The target was a bacterial AAA+ ATPase domain-containing protein.

Target sequence: MSVDTLKHAGHTPHILITGLPGVGKTTLIRDLAKRLAEYRPAGFYTEEIRNEQGIREGFRLMTLCGRQLVLSHIHHPGPYHVSRYGVDVPGFEQLLGELDLRHAQSRLIVIDEIGKMECFSRRFREDVTALLNQQSMLVATIALKGEGFIRQVKDRPDCRLVMVTRENRDHLTSDLSTELENSLREGTSPHGS

Starting nanobody sequence: EVQLLESGGGEVQPGGSLRLSCAASGFTLRIPGMSWYRQAPGKQREWVSTINDGGTTSYAESVKGRFTISRDNAKNTLYLQMSSLRAEDTAVYYCAAKVDNPFRFTTLSYWGQGTLVTVKP

This is the structural model for those sequences.
Amino acid sequence: MSVDTLKHAGHTPHILITGLPGVGKTTLIRDLAKRLAEYRPAGFYTEEIRNEQGIREGFRLMTLCGRQLVLSHIHHPGPYHVSRYGVDVPGFEQLLGELDLRHAQSRLIVIDEIGKMECFSRRFREDVTALLNQQSMLVATIALKGEGFIRQVKDRPDCRLVMVTRENRDHLTSDLSTELENSLREGTSPHGS
Amino acid sequence: EVQLLESGGGEVQPGGSLRLSCAASGFTLRIPGMSWYRQAPGKQREWVSTINDGGTTSYAESVKGRFTISRDNAKNTLYLQMSSLRAEDTAVYYCAAKVDNPFRFTTLSYWGQGTLVTVKP
């Protein structure tokens, strides 16, 4: 196993969590952030918006500091869309400016998801690239399929891509949290730059 | 045995050019991404550039317009053409390759030993 080579260079790889839709990626990354709460993670999650009949109508972004944004919705007007969902790129970029993740004081950044909707934002793509080049640990869910920026992130050797399956999802939270905690404790170096 | 071997480092004057090579051998799996990283004395390693197996490239802002990454898939060789070199480009340059591992639900990364580039005043 060649993962030790990254440790020799003084860096632990960033973690990218991928898998089929509905396999539990969001649950996993939320559980990781909860277990690692002492490291004061920064970032955001997404969750589905469903109507009274349980039909998905969009997606809401929830920051770890309590801000919310309707990221996308079937009724959102404008030129950016994925399937039938219009994406509020200007609102997302305003939220990213307020979060200012590149300058967060946290050694742990959590992003759910690096996906098609988020990647409409040039600001988001630039923020992710900057975070990947910094010492802070990025843990992100990432779309299983995707071209362009999504593919470029997956191809980076300083990112470890982990596939969630129904068979492994229950154990991954424990395994990854242990790995991340060891890296955050052992690293102790100033972070985020 | 999987190996990455960098070469082409050396001393160069400011404004000069240098071409690094990285020969990859022993790989039996697809190599979707290859990258250059560098580490200056006393600093942390930083990403320089990545190229995927479809030829799409990306660059760190500090080297954009000055460095060009390329790969020869037939020879499994990665290149970095560096031009307009500056003192801050002085570093050990590392080649890295990412490999899909369909049997382990994760990916593996391999790193070379590095080649030194020194830009002298």

All structures and outcomes described here were computed by a structure prediction model rather than measured, and real binding may differ.

## Mutant 1

Gly33Ala + Phe105Leu + Thr106Ser was predicted to bind far more tightly than the starting nanobody, which the model could not place reliably. In CDR1, Ala33 now rested against target Asp155. In CDR3, Leu105 formed a main-chain hydrogen bond with target Met163, and Ser106 lay against target Val162. Smaller side chains may have helped CDR3 settle along this target strand, although no substitution was tested alone. This mutant became the parent.

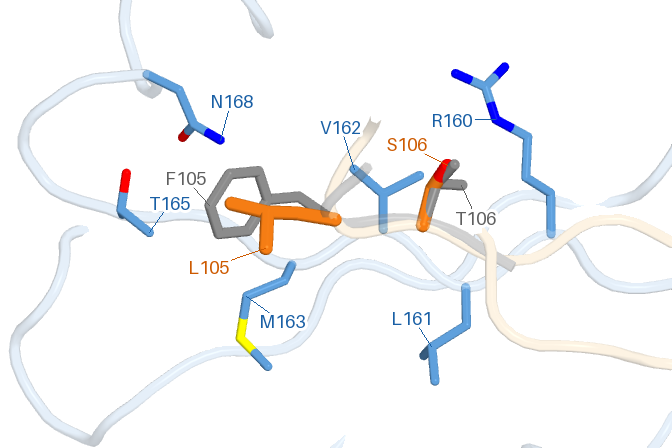
Phe105Leu + Thr106Ser near target Val162 and Met163, with old side chains gray, new ones orange and target residues blue. The close-ups each come from a single predicted structure, whose polar contacts are dashed; the text follows the consensus of the predictions, so the two can differ.

## Mutant 2

Leu105Tyr + Thr107Tyr was predicted to destabilize the complex greatly. In the parent, Leu105 bonded to the backbone of target Met163, while Thr107 hydrogen-bonded to target Leu161 and nestled against it. The mutant had no dependable binding mode, perhaps because two aromatic rings were too bulky for such closely paired backbones.

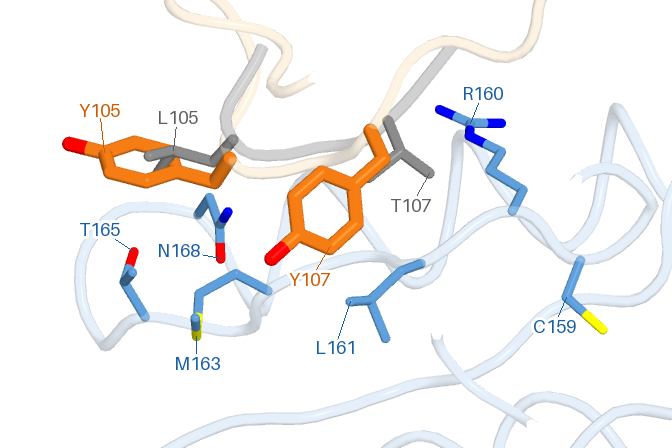
Leu105Tyr + Thr107Tyr beside target Leu161 and Met163.

## Mutant 3

With Ala33Gly + Ala97Val, predicted binding was much weaker than the parent's. Removing the Ala33 methyl group left only glancing contact with target Asp155 and Pro157. CDR3 position 97 merely grazed target Pro157 as either alanine or valine. Lost packing at position 33 was a plausible cause, though the bulkier valine may also have contributed.

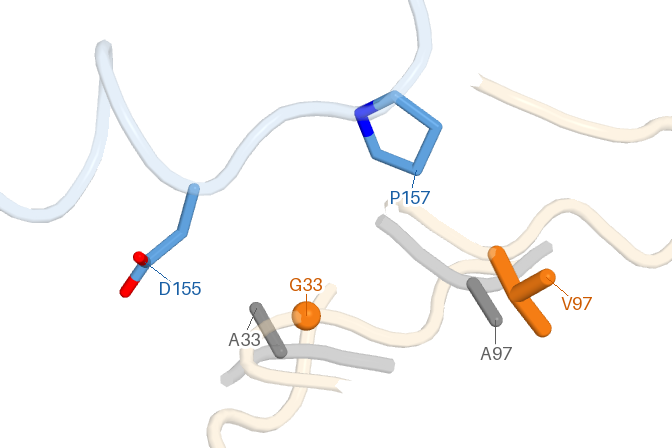
Ala33Gly + Ala97Val with target Asp155 and Pro157.

## Mutant 4

Ser35Tyr + Thr50Lys was predicted to bind far more weakly. In CDR1, Tyr35 kept serine's contact with target Pro157 and added a hydrogen bond to the backbone of target Asp155. In CDR2, Lys50 formed a salt bridge with that aspartate, which threonine had only brushed.

However, the nanobody shifted. Its Gln44 gained a hydrogen bond to the backbone of target Asn133, but Ala33 lost its packing against target Asp155, and Tyr37 lost packing and a hydrogen bond with target Asp158. The larger side chains seemed to make their new bonds at the expense of the surrounding fit.

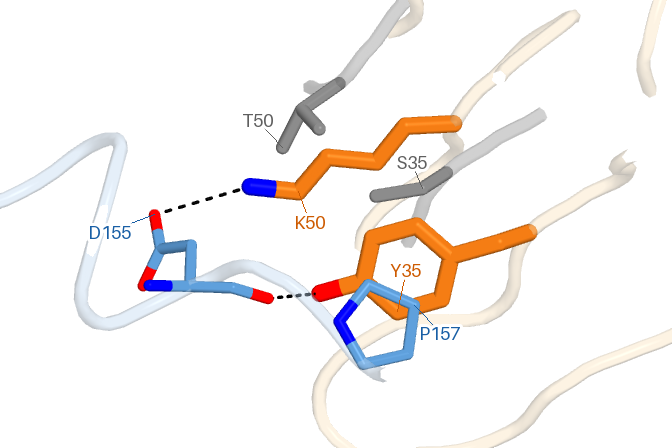
Ser35Tyr + Thr50Lys with target Asp155 and Pro157.

## Mutant 5

The pair Asp53Tyr + Thr107Ser was predicted to destabilize the complex. Asp53 in CDR2 had lightly touched target Arg151, whereas tyrosine found no lasting partner. Ser107 preserved the hydrogen bonds to target Leu161 but no longer packed against it, as might be expected without threonine's methyl group. Either loss could have mattered.

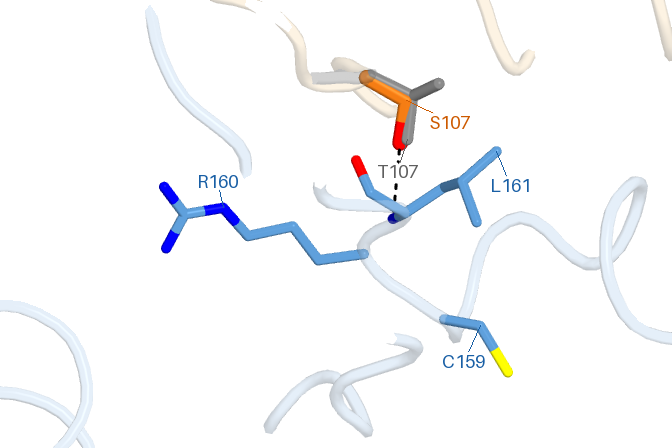
Thr107Ser beside target Cys159, Arg160 and Leu161.

## Mutant 6

Ser58Ile + Leu105Phe weakened predicted binding sharply. The parent's Ser58, in CDR2, had sat against target Gln152, and its Leu105 had bonded to target Met163. Like the starting nanobody, which also carried Phe105, this mutant could not be placed with confidence. That cast suspicion on the phenylalanine without clearing Ile58.

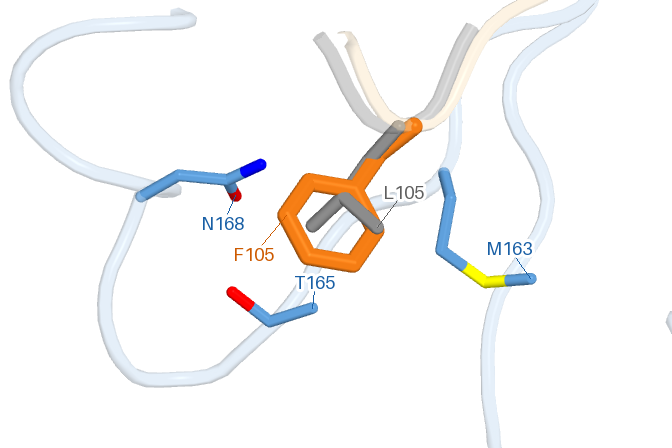
Leu105Phe near target Met163, Thr165 and Asn168.

## Mutant 7

Lys98Arg + Ser106Glu, both in CDR3, was predicted to bind more tightly. Glu106 kept the contact with target Val162 and added a salt bridge to target Arg160, whose side chain lay on the same face of the strand. Arg98 gained a salt bridge with target Asp155 and retained lysine's hydrogen bond to the target backbone at Lys154, but lost those at Arg156 and Cys159. The nanobody's Leu105 also gained packing against target Met163. Better charge pairing probably helped, and both substitutions passed into the new parent.

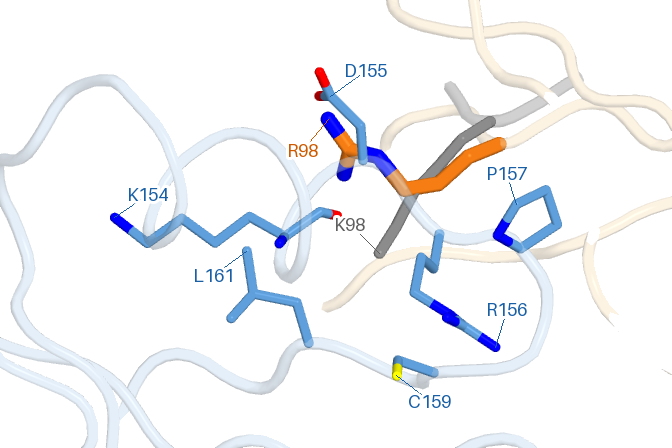
Lys98Arg with target Lys154, Asp155, Arg156 and Cys159.

## Mutant 8

Pro32Leu + Arg98Lys was predicted to stabilize the complex further. The restored lysine gave up the salt bridge but again bonded to the target backbone at Lys154, Arg156 and Cys159, an arrangement suited to its compact ammonium group. CDR1 position 32 had no persistent target contact before or after.

Elsewhere in the nanobody, Trp47 gained packing against target Gln152, Asn52 a hydrogen bond to target Asp155, and Asp53 a salt bridge to target Arg151, while Leu105 lost its extra packing. Removing a rigid proline may have let the loops adjust, but its effect was not separated from lysine's. This mutant became the parent.

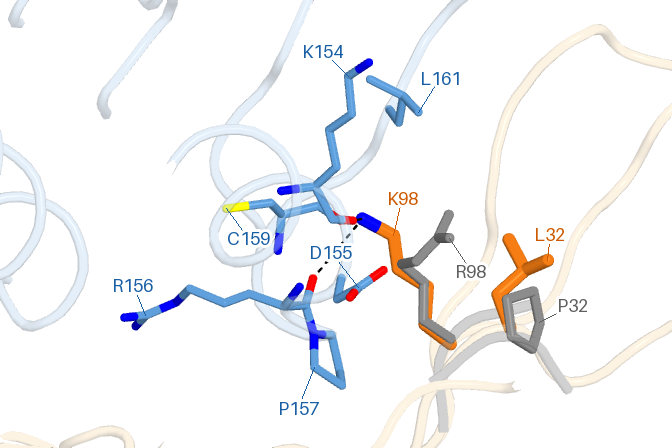
Pro32Leu + Arg98Lys with target Lys154, Asp155, Arg156 and Cys159.

## Mutant 9

For Ser35Asp + Asn52Ser, the model predicted much weaker binding and found no reliable arrangement. Ser35 had lain against target Pro157, and Asn52 had hydrogen-bonded to target Asp155. Burying a carboxylate beside the proline would probably be costly, and the shorter Ser52 may have been unable to reach asparagine's partner.

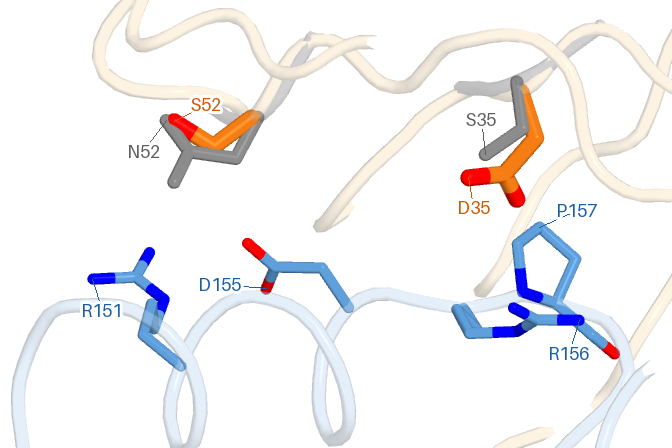
Ser35Asp + Asn52Ser overlaid on the parent's pose, near target Asp155 and Pro157.

## Mutant 10

Ser35Thr + Ser58Met was predicted to be strongly destabilizing. Both positions kept their target partners, Pro157 and Gln152 respectively, so the local contacts did not explain the result. Nanobody Asn52 gained packing against target Arg151, but framework Trp47 lost its hydrogen bond to target Asn133 and its contact with target Gln152. The added bulk may have disturbed this neighboring tryptophan.

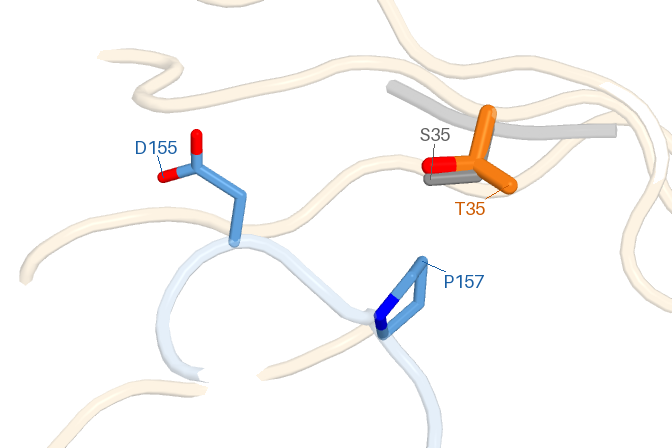
Ser35Thr beside target Asp155 and Pro157.

## Mutant 11

The nanobody carrying Asp53Leu + Glu106Arg was predicted to bind more weakly. Leu53 lost the salt bridge to target Arg151 and made no steady contact in its place. Arg106 still touched target Val162, but set a positive charge beside target Arg160, where glutamate had formed a salt bridge. The result suggested that at least one of these target arginines favored an acidic partner.

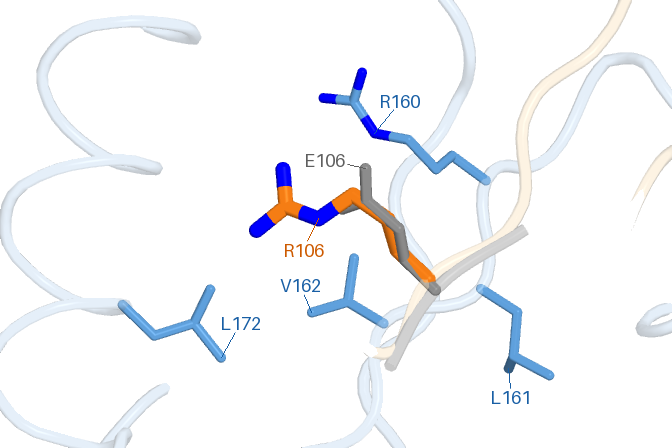
Glu106Arg near target Arg160 and Val162.

## Mutant 12

Ala96Trp + Leu105Val + Glu106Ser was predicted to destabilize the complex severely, leaving its geometry uncertain. In the parent's CDR3, Ala96 fitted against target Pro157, where tryptophan probably lacked room. Valine, branched close to the backbone, may have disturbed the bond to target Met163, and serine could not form a salt bridge with target Arg160. Ser106 had been tolerated in an earlier parent, so it was unlikely to be the whole cause.

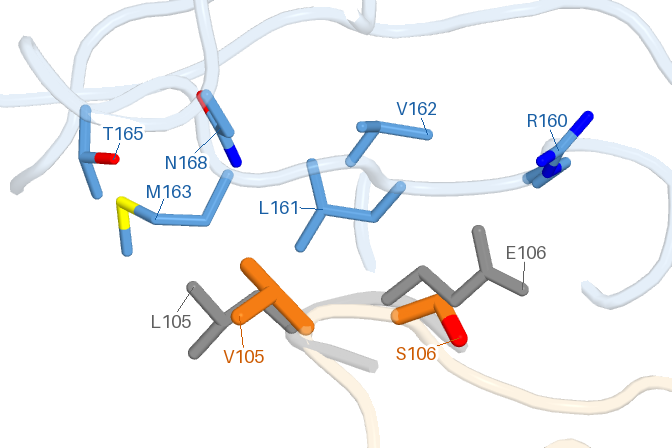
Leu105Val + Glu106Ser overlaid on the parent's pose, beside target Arg160, Val162 and Met163.

## Mutant 13

With Ser35Asp + Asp53Asn, binding was predicted to be far weaker, and no convincing complex emerged. Asp35 again introduced a charge where serine had met target Pro157, near the target's acidic Asp155 and Asp158. Asn53 kept roughly the shape of aspartate but lacked the charge that had paired with target Arg151. Both substitutions may have worsened the electrostatic match.

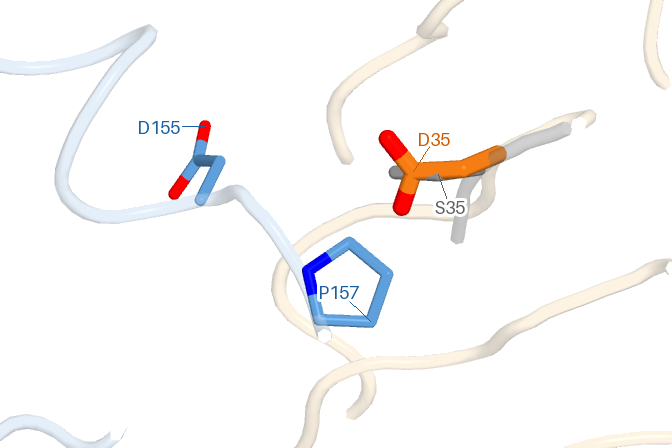
Ser35Asp with target Asp155 and Pro157.

## Mutant 14

Gly54Asp + Glu106Arg was predicted to bind much more weakly, with no well-defined placement. Arg106 again reversed the charge that had paired with target Arg160. Gly54 had made no stable target contact, but glycine permits backbone turns that other residues resist. Since mutant 11 still docked with Arg106, a change in the shape of CDR2 may have added to the damage.

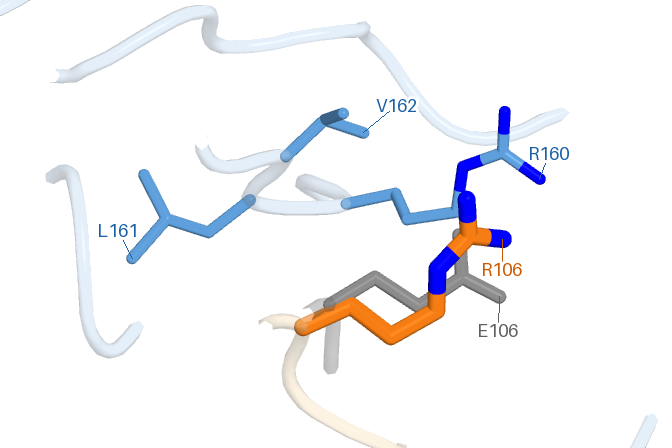
Glu106Arg beside target Arg160, Leu161 and Val162.

## Mutant 15

Thr50Ser + Leu105Pro brought a large predicted destabilization. Ser50 lost threonine's faint contact with target Asp155, while Pro105 kept the main-chain bond to target Met163. Nanobody Asn52 exchanged its hydrogen bond to target Asp155 for packing against target Arg151. Nanobody Tyr37 and Lys98 also lost bonds to the target backbone, at Asp158 and Lys154 respectively. The cost appeared mostly indirect, perhaps because proline constrained CDR3 or serine gave its neighbors less support.

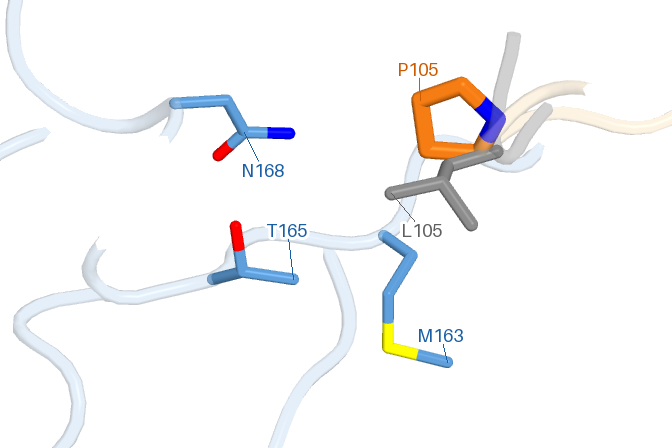
Leu105Pro near target Met163, Thr165 and Asn168.

## Mutant 16

Ser109Val + Tyr110Arg, in CDR3, was predicted to bind far more weakly and could not be positioned reliably. Ser109 had rested against target Pro157 and hydrogen-bonded to its backbone, a role that valine, lacking a hydroxyl group, was unlikely to fill. Tyr110 had no consistent target contact but may have supported the loop.

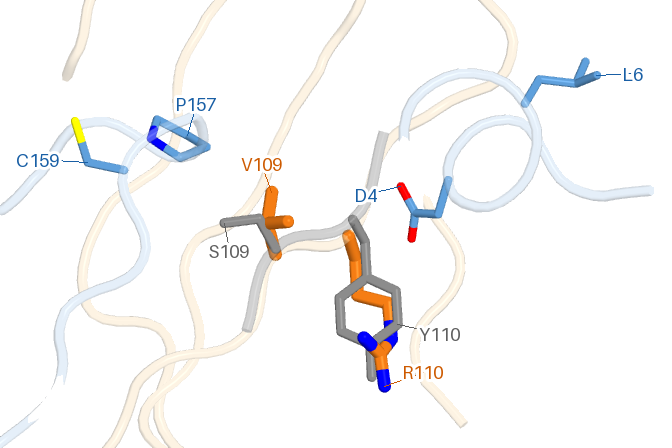
Ser109Val + Tyr110Arg near target Leu6, Pro157 and Cys159.

## What the predictions favored

The best design was mutant 8, which differed from the start by Pro32Leu + Gly33Ala + Phe105Leu + Thr106Glu. It was predicted to bind far more tightly than the start, through a confidently modelled interface.

Final sequence: EVQLLESGGGEVQPGGSLRLSCAASGFTLRILAMSWYRQAPGKQREWVSTINDGGTTSYAESVKGRFTISRDNAKNTLYLQMSSLRAEDTAVYYCAAKVDNPFRLETLSYWGQGTLVTVKP

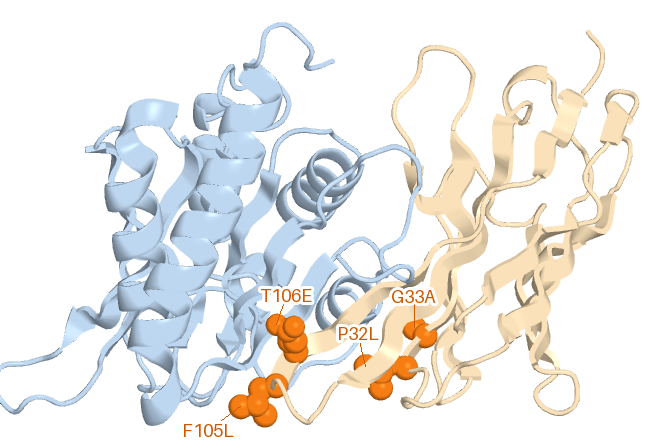
The final complex, with the target pale blue, the nanobody pale orange and side chains that differ from the start as orange spheres.

Around target Asp155 and Pro157, the predictions favored small nanobody side chains: Ala33, Ser35, Ala96 and Ser109. Beside them, Lys98 bonded to the target backbone and Asn52 to target Asp155. Aromatic framework residues extended the interface, with Tyr37 and Trp111 against target Pro157 and Asp158, and Trp47 against target Gln152 and Arg156.

Along the target strand from Leu161 to Met163, the model preferred backbone pairing with CDR3, with leucine at 105 and threonine at 107. It also favored acidic side chains at nanobody positions 53 and 106, opposite target Arg151 and Arg160.

Because substitutions were always combined, these individual preferences remained inferences. The predictions argued against extra bulk or charge at nanobody position 35, larger residues at 58 and 96, aromatic residues or proline at 105, a positive charge at 106, and new bonds made at the cost of the surrounding contacts.